# Reading a nanobody interface with an EthD domain

The starting design is a nanobody that rests against the helices of an EthD domain-containing protein from Sordariomycetes, while its CDR3 loop reaches along a neighbouring strand.

Target sequence: MPATLITAYEPGSNVNLDYYINTHMPRAFAGFQPYCKRWKVVQAAPAPGMEHPFEVMTLAEFDKVEDIWAAYAAEEFKPVAQWIVDDLTNYAQKKPLVWVVDEKGSGPSSS

Starting binder: QVQLVETGGGLVQPGGSLRLSCTASGFTFSDYDMNWVRQAPGKGLEWLSGISNRGSTTSYADSVKGRFTISRDNAKNTLYLQMNSLQPDDTAVYFCARFPISSERGQTDWRIYWGQGTQVTVSS

Modelled complex:
């Protein structure tokens, strides 16, 4: 079953999207190879007067949940893992939340 | 500080069984998914198995599926790996690991933590 690694930045993180999308994420994505299939960055778009629990979220897609674990276990990931931690202060003011979801189903696409 | 300590390794004959334990301290064990990883002599790291923070979901690498069973006892802060039908190519140092992910809740500590490992040797 497809799995998604989710990184969520709460309000007040003030994520620098240009840096995040063009510098941070490409290097992080390379470190998750060959396991990570694609990534998306989304920004909250609340209706006027509404708030969301997150400001920015990243959705990194894998073929299965064990691929995420295999990526973290890989020897070549170790220096990338450290860099990911160190790079945070270049684009955000708060630590994100990180978790995984396992896709249990989906609706019709344009098939 | 986060500590992970593996025990239960040793010498076993082909076809034999071992049960590894990993005792955790310095963090709320029940908040984290946990994993087993091994490193055979002269080889890279191989992820073997993972278990969700509550123990409701387990996953296995194809190389060990059907032979190894991951489990946890959150009251004892202990992760287990039951290894059956061991073969010589299972010879490795076995590590438990805490990855910065959880199946149930978000995690803010991005670091990967490893134990020091326990040697398993499968030889006649």
């Amino acid at each position: 079953m497809p799995a998604t690694l989710i990184t969520a930045y709460e309000p007040g993180s003030n994520v620098n999207l240009d840096y995040y999308i063009n510098t941070h994420m490409p290097r992080a994505f390379a470190g998750f190879q060959p396991y990570c299939k694609r990534w998306k960055v989304v920004q909250a778009a609340p209706a006027p007067g509404m708030e969301h629990p997150f400001e920015v979220m990243t959705l990194a897609e894998f073929d299965k949940v064990e691929d995420i674990w295999a990526a973290y276990a890989a020897e070549e990931f170790k220096p990338v893992a450290q860099w990911i931690v160190d790079d945070l202060t270049n684009y955000a003011q708060k630590k994100p939340l990180v978790w995984v979801v396992d896709e249990k189903g989906s609706g019709p696409s344009s098939s | 500080q986060v500590q992970l300590v593996e025990t239960g390794g040793g010498l076993v004959q082909p076809g034999g069984s071992l049960r590894l334990s990993c005792t955790a301290s310095g963090f709320t064990f029940s908040d984290y998914d946990m994993n087993w990883v091994r490193q055979a002599p002269g080889k890279g790291l191989e992820w073997l198995s993972g278990i969700s923070n509550r123990g409701s979901t387990t996953s296995y690498a194809d190389s060990v599926k059907g032979r190894f069973t991951i489990s946890r006892d959150n009251a004892k802060n202990t992760l287990y790996l039951q290894m059956n039908s061991l073969q010589p190519d299972d010879t490795a140092v076995y590590f438990c690991a805490r990855f910065p992910i959880s199946s149930e809740r978000g995690q803010t500590d991005w670091r990967i933590y490893w134990g020091q490992g326990t040697q398993v040797t499968v030889s006649s």

Binder framework residues V37, W47 and W114 cover a helical face that includes target W69 and A73. In CDR3, F99, P100, I101 and I112 gather around target Y72, while S102 and Q107 form backbone hydrogen bonds with target V100 and V98. All structures and binding effects here are computed rather than measured, and could be mistaken.

Each mutant is built on the current lead, the best design so far, and compared with it.

## CDR3 beside target Y72

Binder P100 lies against target Y72. Does P100→N favour binding? It is predicted to disfavour it, and no reliable pose emerges. Proline restricts the backbone, so asparagine may loosen the loop while offering the ring a more polar neighbour.

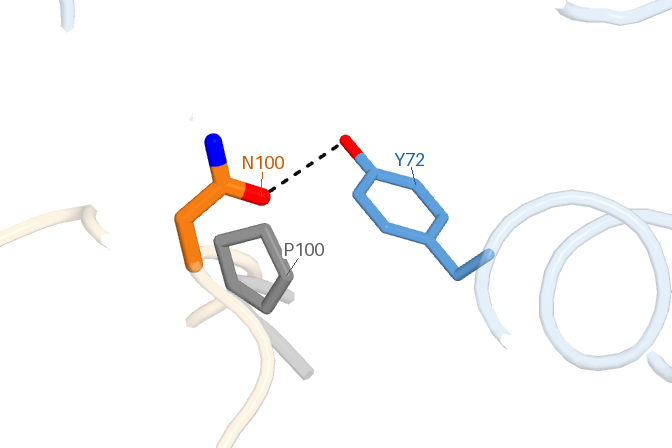
P100→N beside target Y72, with the old side chain in gray, the new one in orange and the target in blue. Only one of the repeated predictions is pictured each time, with dashes for its possible hydrogen bonds; a bond that most other predictions lack is treated as absent in the text.

P100→Y/G106→D puts an aromatic residue at that contact and a charge where glycine grazes target L97, V98 and W99. Gain or loss? A predicted loss, without a dependable pose. Either change could disturb the loop's shape.

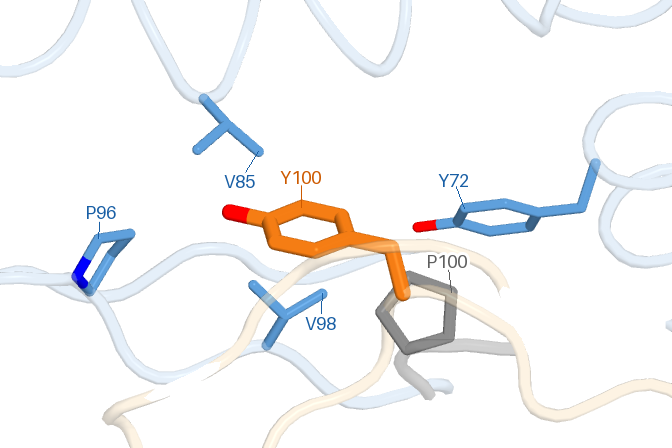
P100→Y with target Y72, V85, P96 and V98.

What is the effect of P100→F/Q107→Y, which replaces both the proline and the glutamine whose backbone pairs with target V98? Negative, as modelled. The binder's placement is uncertain, and the two changes cannot be separated.

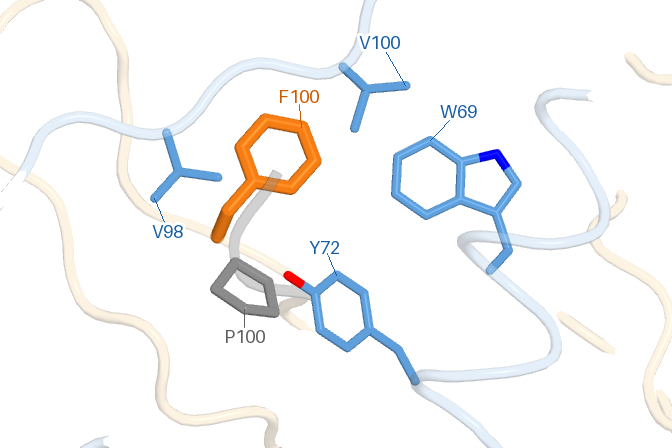
P100→F with target W69, Y72, V98 and V100.

Does P100→L/Q107→Y, with leucine at the target Y72 contact instead, help or hurt? It is expected to hurt, and its pose is unresolved. A hydrophobic side chain may not be enough at position 100, though Y107 could also be responsible.

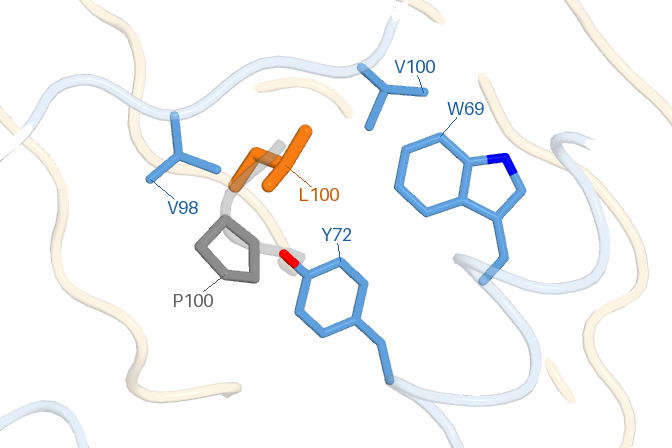
P100→L with target W69, Y72, V98 and V100.

Does P100→T, a compact, branched replacement beside target Y72, favour binding? It strongly disfavours it in the prediction, leaving no convincing pose. Every mutant lacking this proline ranks lower, suggesting that its backbone constraint matters.

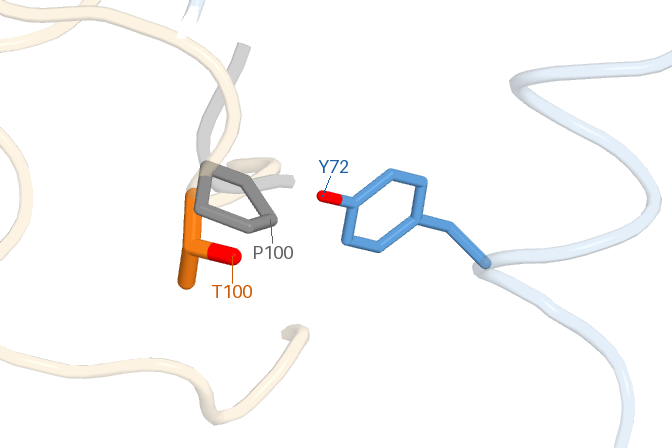
P100→T beside target Y72.

## CDR3 around target P96

Binder T108 only brushes target K95, P96 and L97. Is T108→M a gain or a loss? Seemingly a loss in computed binding, so the starting design remains the current lead. With no trustworthy pose, the contacts offer no explanation.

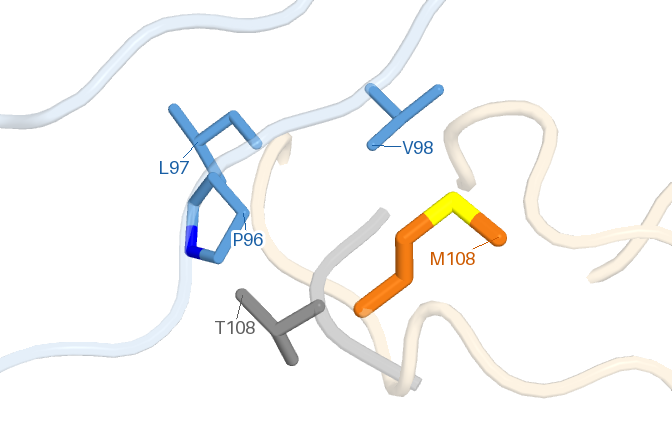
T108→M with target P96, L97 and V98.

Binder W110 sits against target I84, V85, L88, P96 and V98. What is the effect of W110→R? Strongly positive in the prediction, and this mutant becomes the current lead.

Of those partners, arginine keeps only P96. However, binder Q107 now hydrogen-bonds to target E10 and leans on K95, while binder T108 pairs backbones with target P96. The bulky tryptophan may have kept the loop from settling into this arrangement.

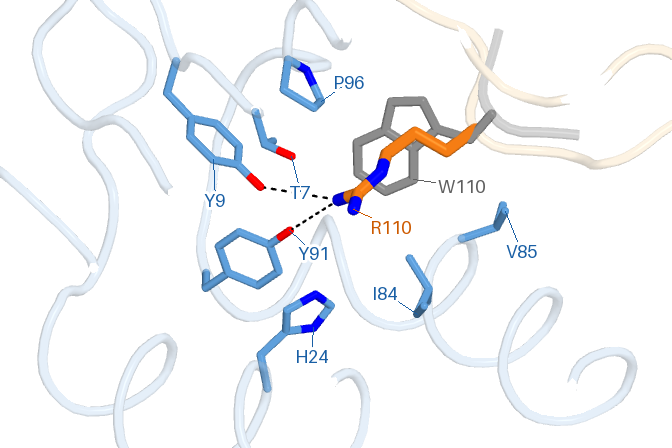
W110→R among target Y9, I84, V85, Y91 and P96.

Binder E104 has no stable partner, whereas Q107 bonds to target E10 and the K95 backbone. Does E104→G/Q107→Y help or hurt? It is predicted to hurt badly, with no reliable pose. Losing glutamine's hydrogen bonds is one plausible cause.

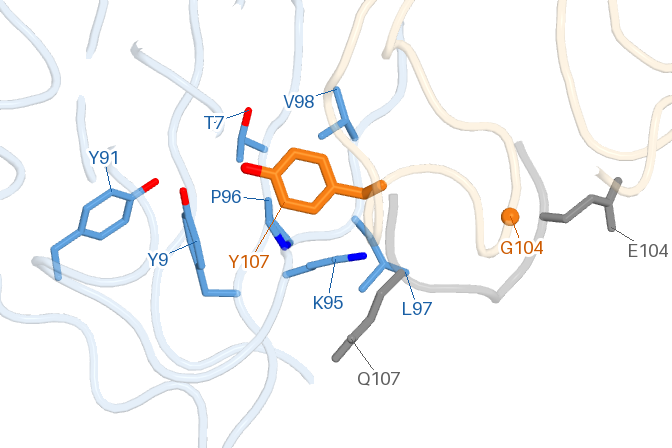
E104→G/Q107→Y laid onto the earlier design's pose, near target Y9, K95, P96 and L97.

Does Q107→Y alone, at that contact with target E10 and K95, favour binding? It strongly disfavours it, as modelled. Tyrosine finds no lasting partner, binder T108 loses its bonds to the target P96 and V98 backbones, and binder I112 leaves target A81. In this design, glutamine appears to anchor the surrounding loop.

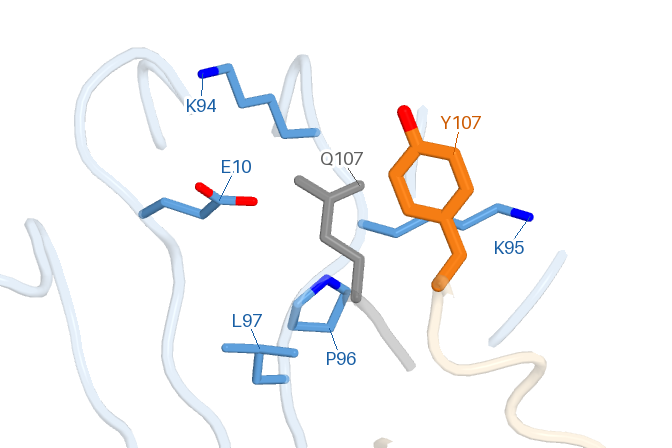
Q107→Y with target E10, K95, P96 and L97.

S102→G/Q107→D alters the same glutamine and the serine now paired with the target V98 backbone. Gain or loss? A large predicted loss, with the pose left uncertain. Aspartate may repel target E10, and glycine may make the backbone pairing harder to hold.

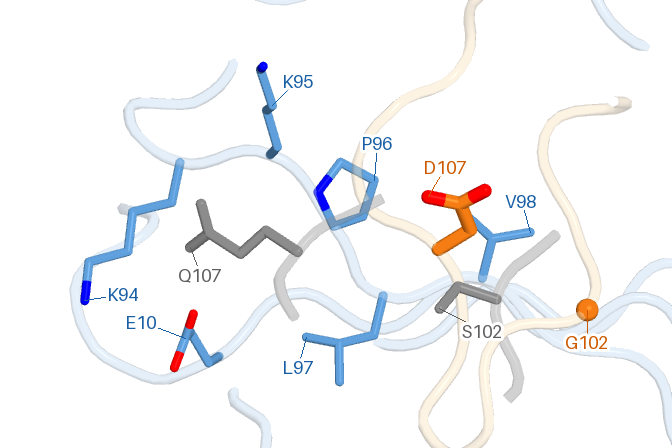
S102→G/Q107→D laid onto the earlier design's pose, near target E10, K95 and V98.

## The W69 helix and the neighbouring strand

Binder I101 touches target W69 and Y72, and binder I112 touches target Y72, F77 and A81. What is the effect of I101→Y/I112→L? Strongly negative, by prediction.

Leucine keeps the same partners, while tyrosine adds a hydrogen bond to target W69 and reaches V98, W99 and V100. Yet the framework loses contacts at target A73 and E75, and binder Q107 loses its bond to target E10. The larger ring may gain local contacts by displacing the rest of the binder, although neither change is tested alone.

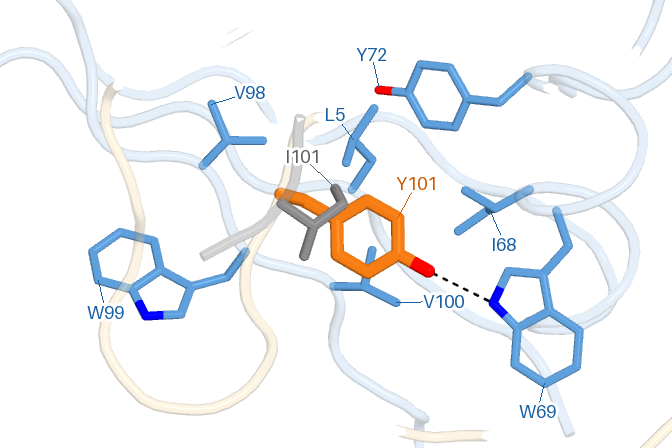
I101→Y among target W69, Y72, V98, W99 and V100.

Does E104→G alone, removing a side chain with no regular target contact, help or hurt? It hurts computed binding. Glycine just grazes target W99, and binder D33, N35 and W47 gain helix contacts. Meanwhile, binder V37, Q107 and T108 each lose an interaction. Added flexibility may let the binder shift to a poorer fit.

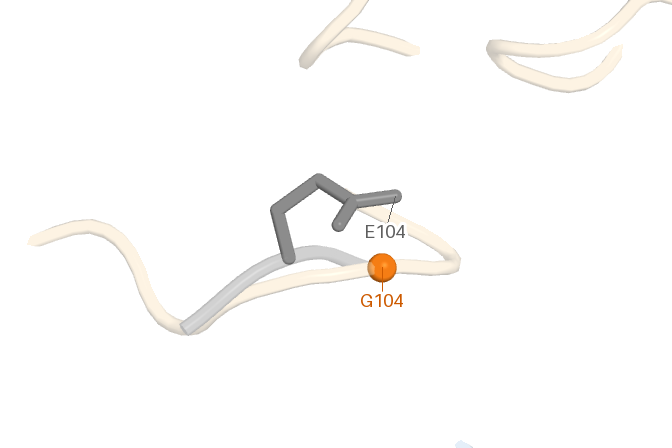
E104→G, with the old binder laid onto the new pose and no target residue close enough to draw.

Binder F99 nestles against target W69, Y72 and A73, while binder S102 pairs with target V98. Does F99→Y/S102→M favour binding? It is expected to disfavour it heavily, and yields no credible pose. The added hydroxyl may suit the nonpolar patch poorly, or methionine may crowd the strand.

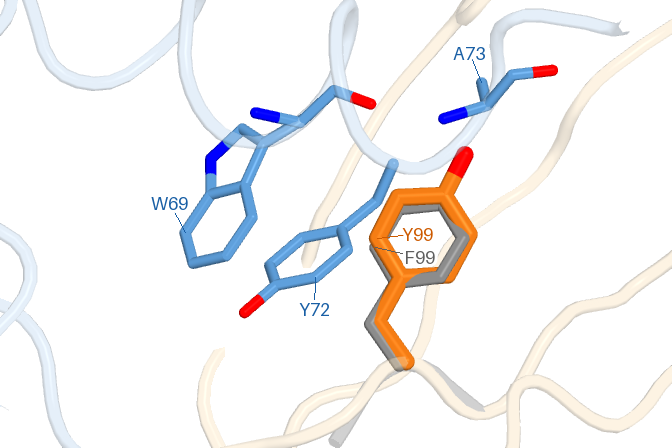
F99→Y laid onto the earlier design's pose, beside target W69, Y72 and A73.

Binder D33, in CDR1, skims target W69, and binder Q107 still holds target E10 and K95. Is D33→G/Q107→Y a gain or a loss? A predicted gain, and both changes join R110 in the current lead.

Neither new residue makes a steady target contact, and binder T108 and I112 each lose an interaction, so the contacts do not explain the result. Since Q107→Y alone ranks far lower, D33→G makes the difference in this pairing, perhaps by removing a charge from the edge of a hydrophobic patch.

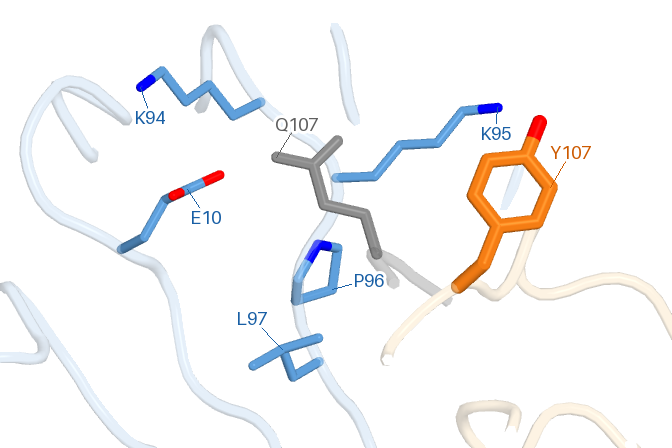
Q107→Y with target E10, K94, K95, P96 and L97.

## The CDR3 tip and CDR2

Binder E104 still lacks a partner, and G106 lightly touches target L97. What is the effect of E104→G/G106→I? Positive, as modelled, and both are carried into the current lead.

The G104 backbone hydrogen-bonds to target W99, I106 still only brushes target L97, and binder T108 settles against target P96. E104→G alone ranks lower on the earlier lead, so its flexibility may be useful only alongside I106 or the other retained changes.

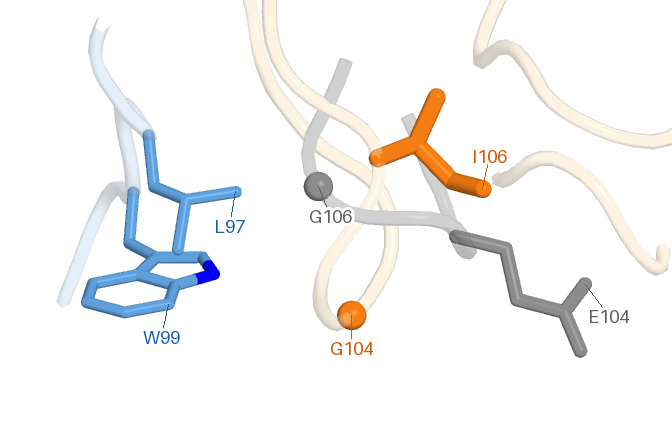
E104→G/G106→I near target L97 and W99, with the old binder laid onto the new pose.

Binder S59, in CDR2, now scarcely reaches target W69, while binder D109 rests on target K95. Does S59→Y/D109→Q help or hurt? It is predicted to hurt. Tyrosine lies against target V65 and W69, and glutamine keeps the K95 contact. Losing a negative charge beside that lysine may outweigh the added packing.

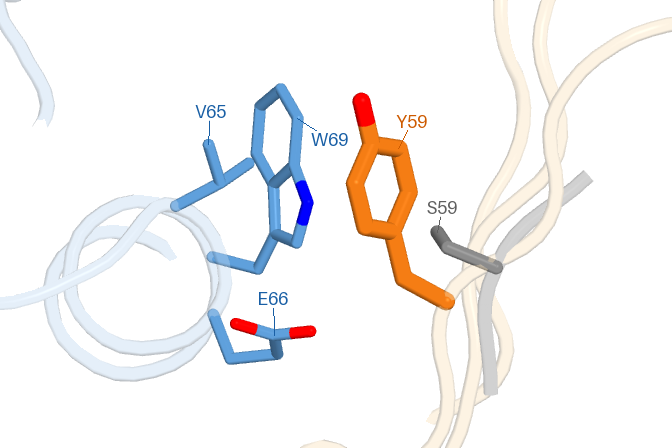
S59→Y with target V65, E66 and W69.

Binder S102 touches target L97 and hydrogen-bonds to V98, while binder G104 bonds to target W99. Does S102→G/G104→R favour binding? It sharply disfavours it in the prediction. G102 keeps only the backbone pairing, R104 finds no stable partner, and binder T108 loses its packing against target P96. Both changes plausibly loosen the loop's hold on the strand.

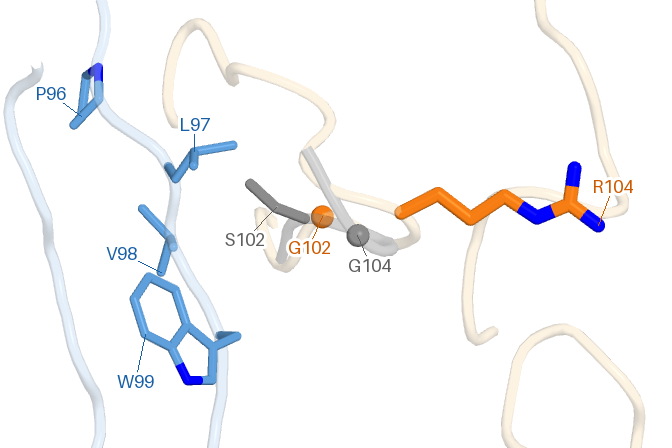
S102→G/G104→R along target P96, L97, V98 and W99.

Binder R105 leans on target L97. In the current lead, Y107 hydrogen-bonds to target E10 and covers K95, P96 and L97. Is R105→N/Y107→I a gain or a loss? Seemingly a wash for predicted binding, so the current lead stays.

Asparagine grazes target L97 and W99, and isoleucine keeps all of tyrosine's partners except E10. Binder I101 gains target V100, while binder R110 loses its contact with target I84 and its hydrogen bonds to Y9 and Y91. These shifts may offset one another, though the contacts alone do not show how.

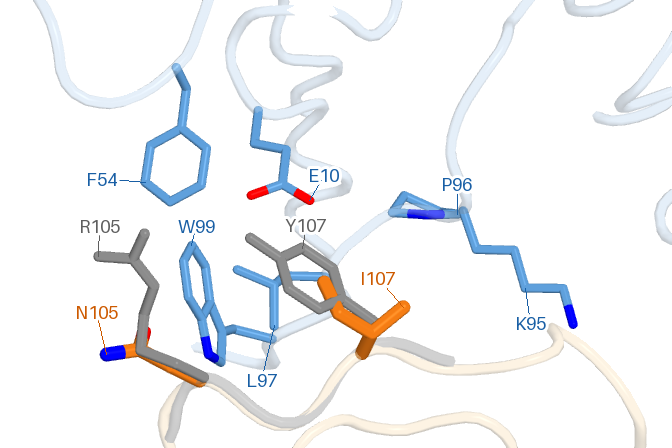
R105→N/Y107→I with target E10, K95, P96, L97 and W99.

## What this target wants from a binder

The highest-ranked design carries D33→G/E104→G/G106→I/Q107→Y/W110→R. It is predicted to bind far better than the start, with a confidently modelled interface.

Final binder: QVQLVETGGGLVQPGGSLRLSCTASGFTFSDYGMNWVRQAPGKGLEWLSGISNRGSTTSYADSVKGRFTISRDNAKNTLYLQMNSLQPDDTAVYFCARFPISSGRIYTDRRIYWGQGTQVTVSS

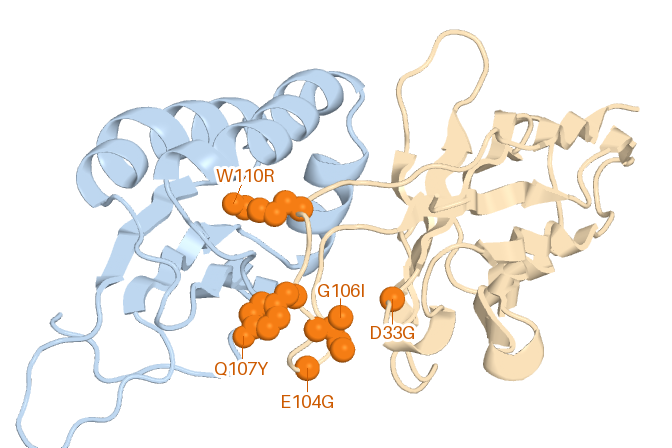
The whole final complex, with the target in pale blue, the binder in pale orange and side chains that differ from the start as orange spheres.

On the helical face around target W69, Y72 and A73, the predictions favour close-fitting hydrophobic residues: binder V37, L45, W47 and W114 from the framework, and F99, P100, I101 and I112 from CDR3.

Along target P96 to W99, they favour backbone hydrogen bonds from small binder residues, namely S102, G104 and T108. Binder position 110 does better with arginine than tryptophan, and in the final design it bonds to target Y9 and Y91. An acidic residue at binder position 109 may suit target K95.

The predictions argue against replacing binder P100, lengthening T108 to methionine, or using the tested combinations that enlarge F99 or I101 or replace S102. Binder Y107 and G104 depend on context: each ranks lower when introduced alone, so the predictions favour Y107 together with G33, and G104 together with those two and I106.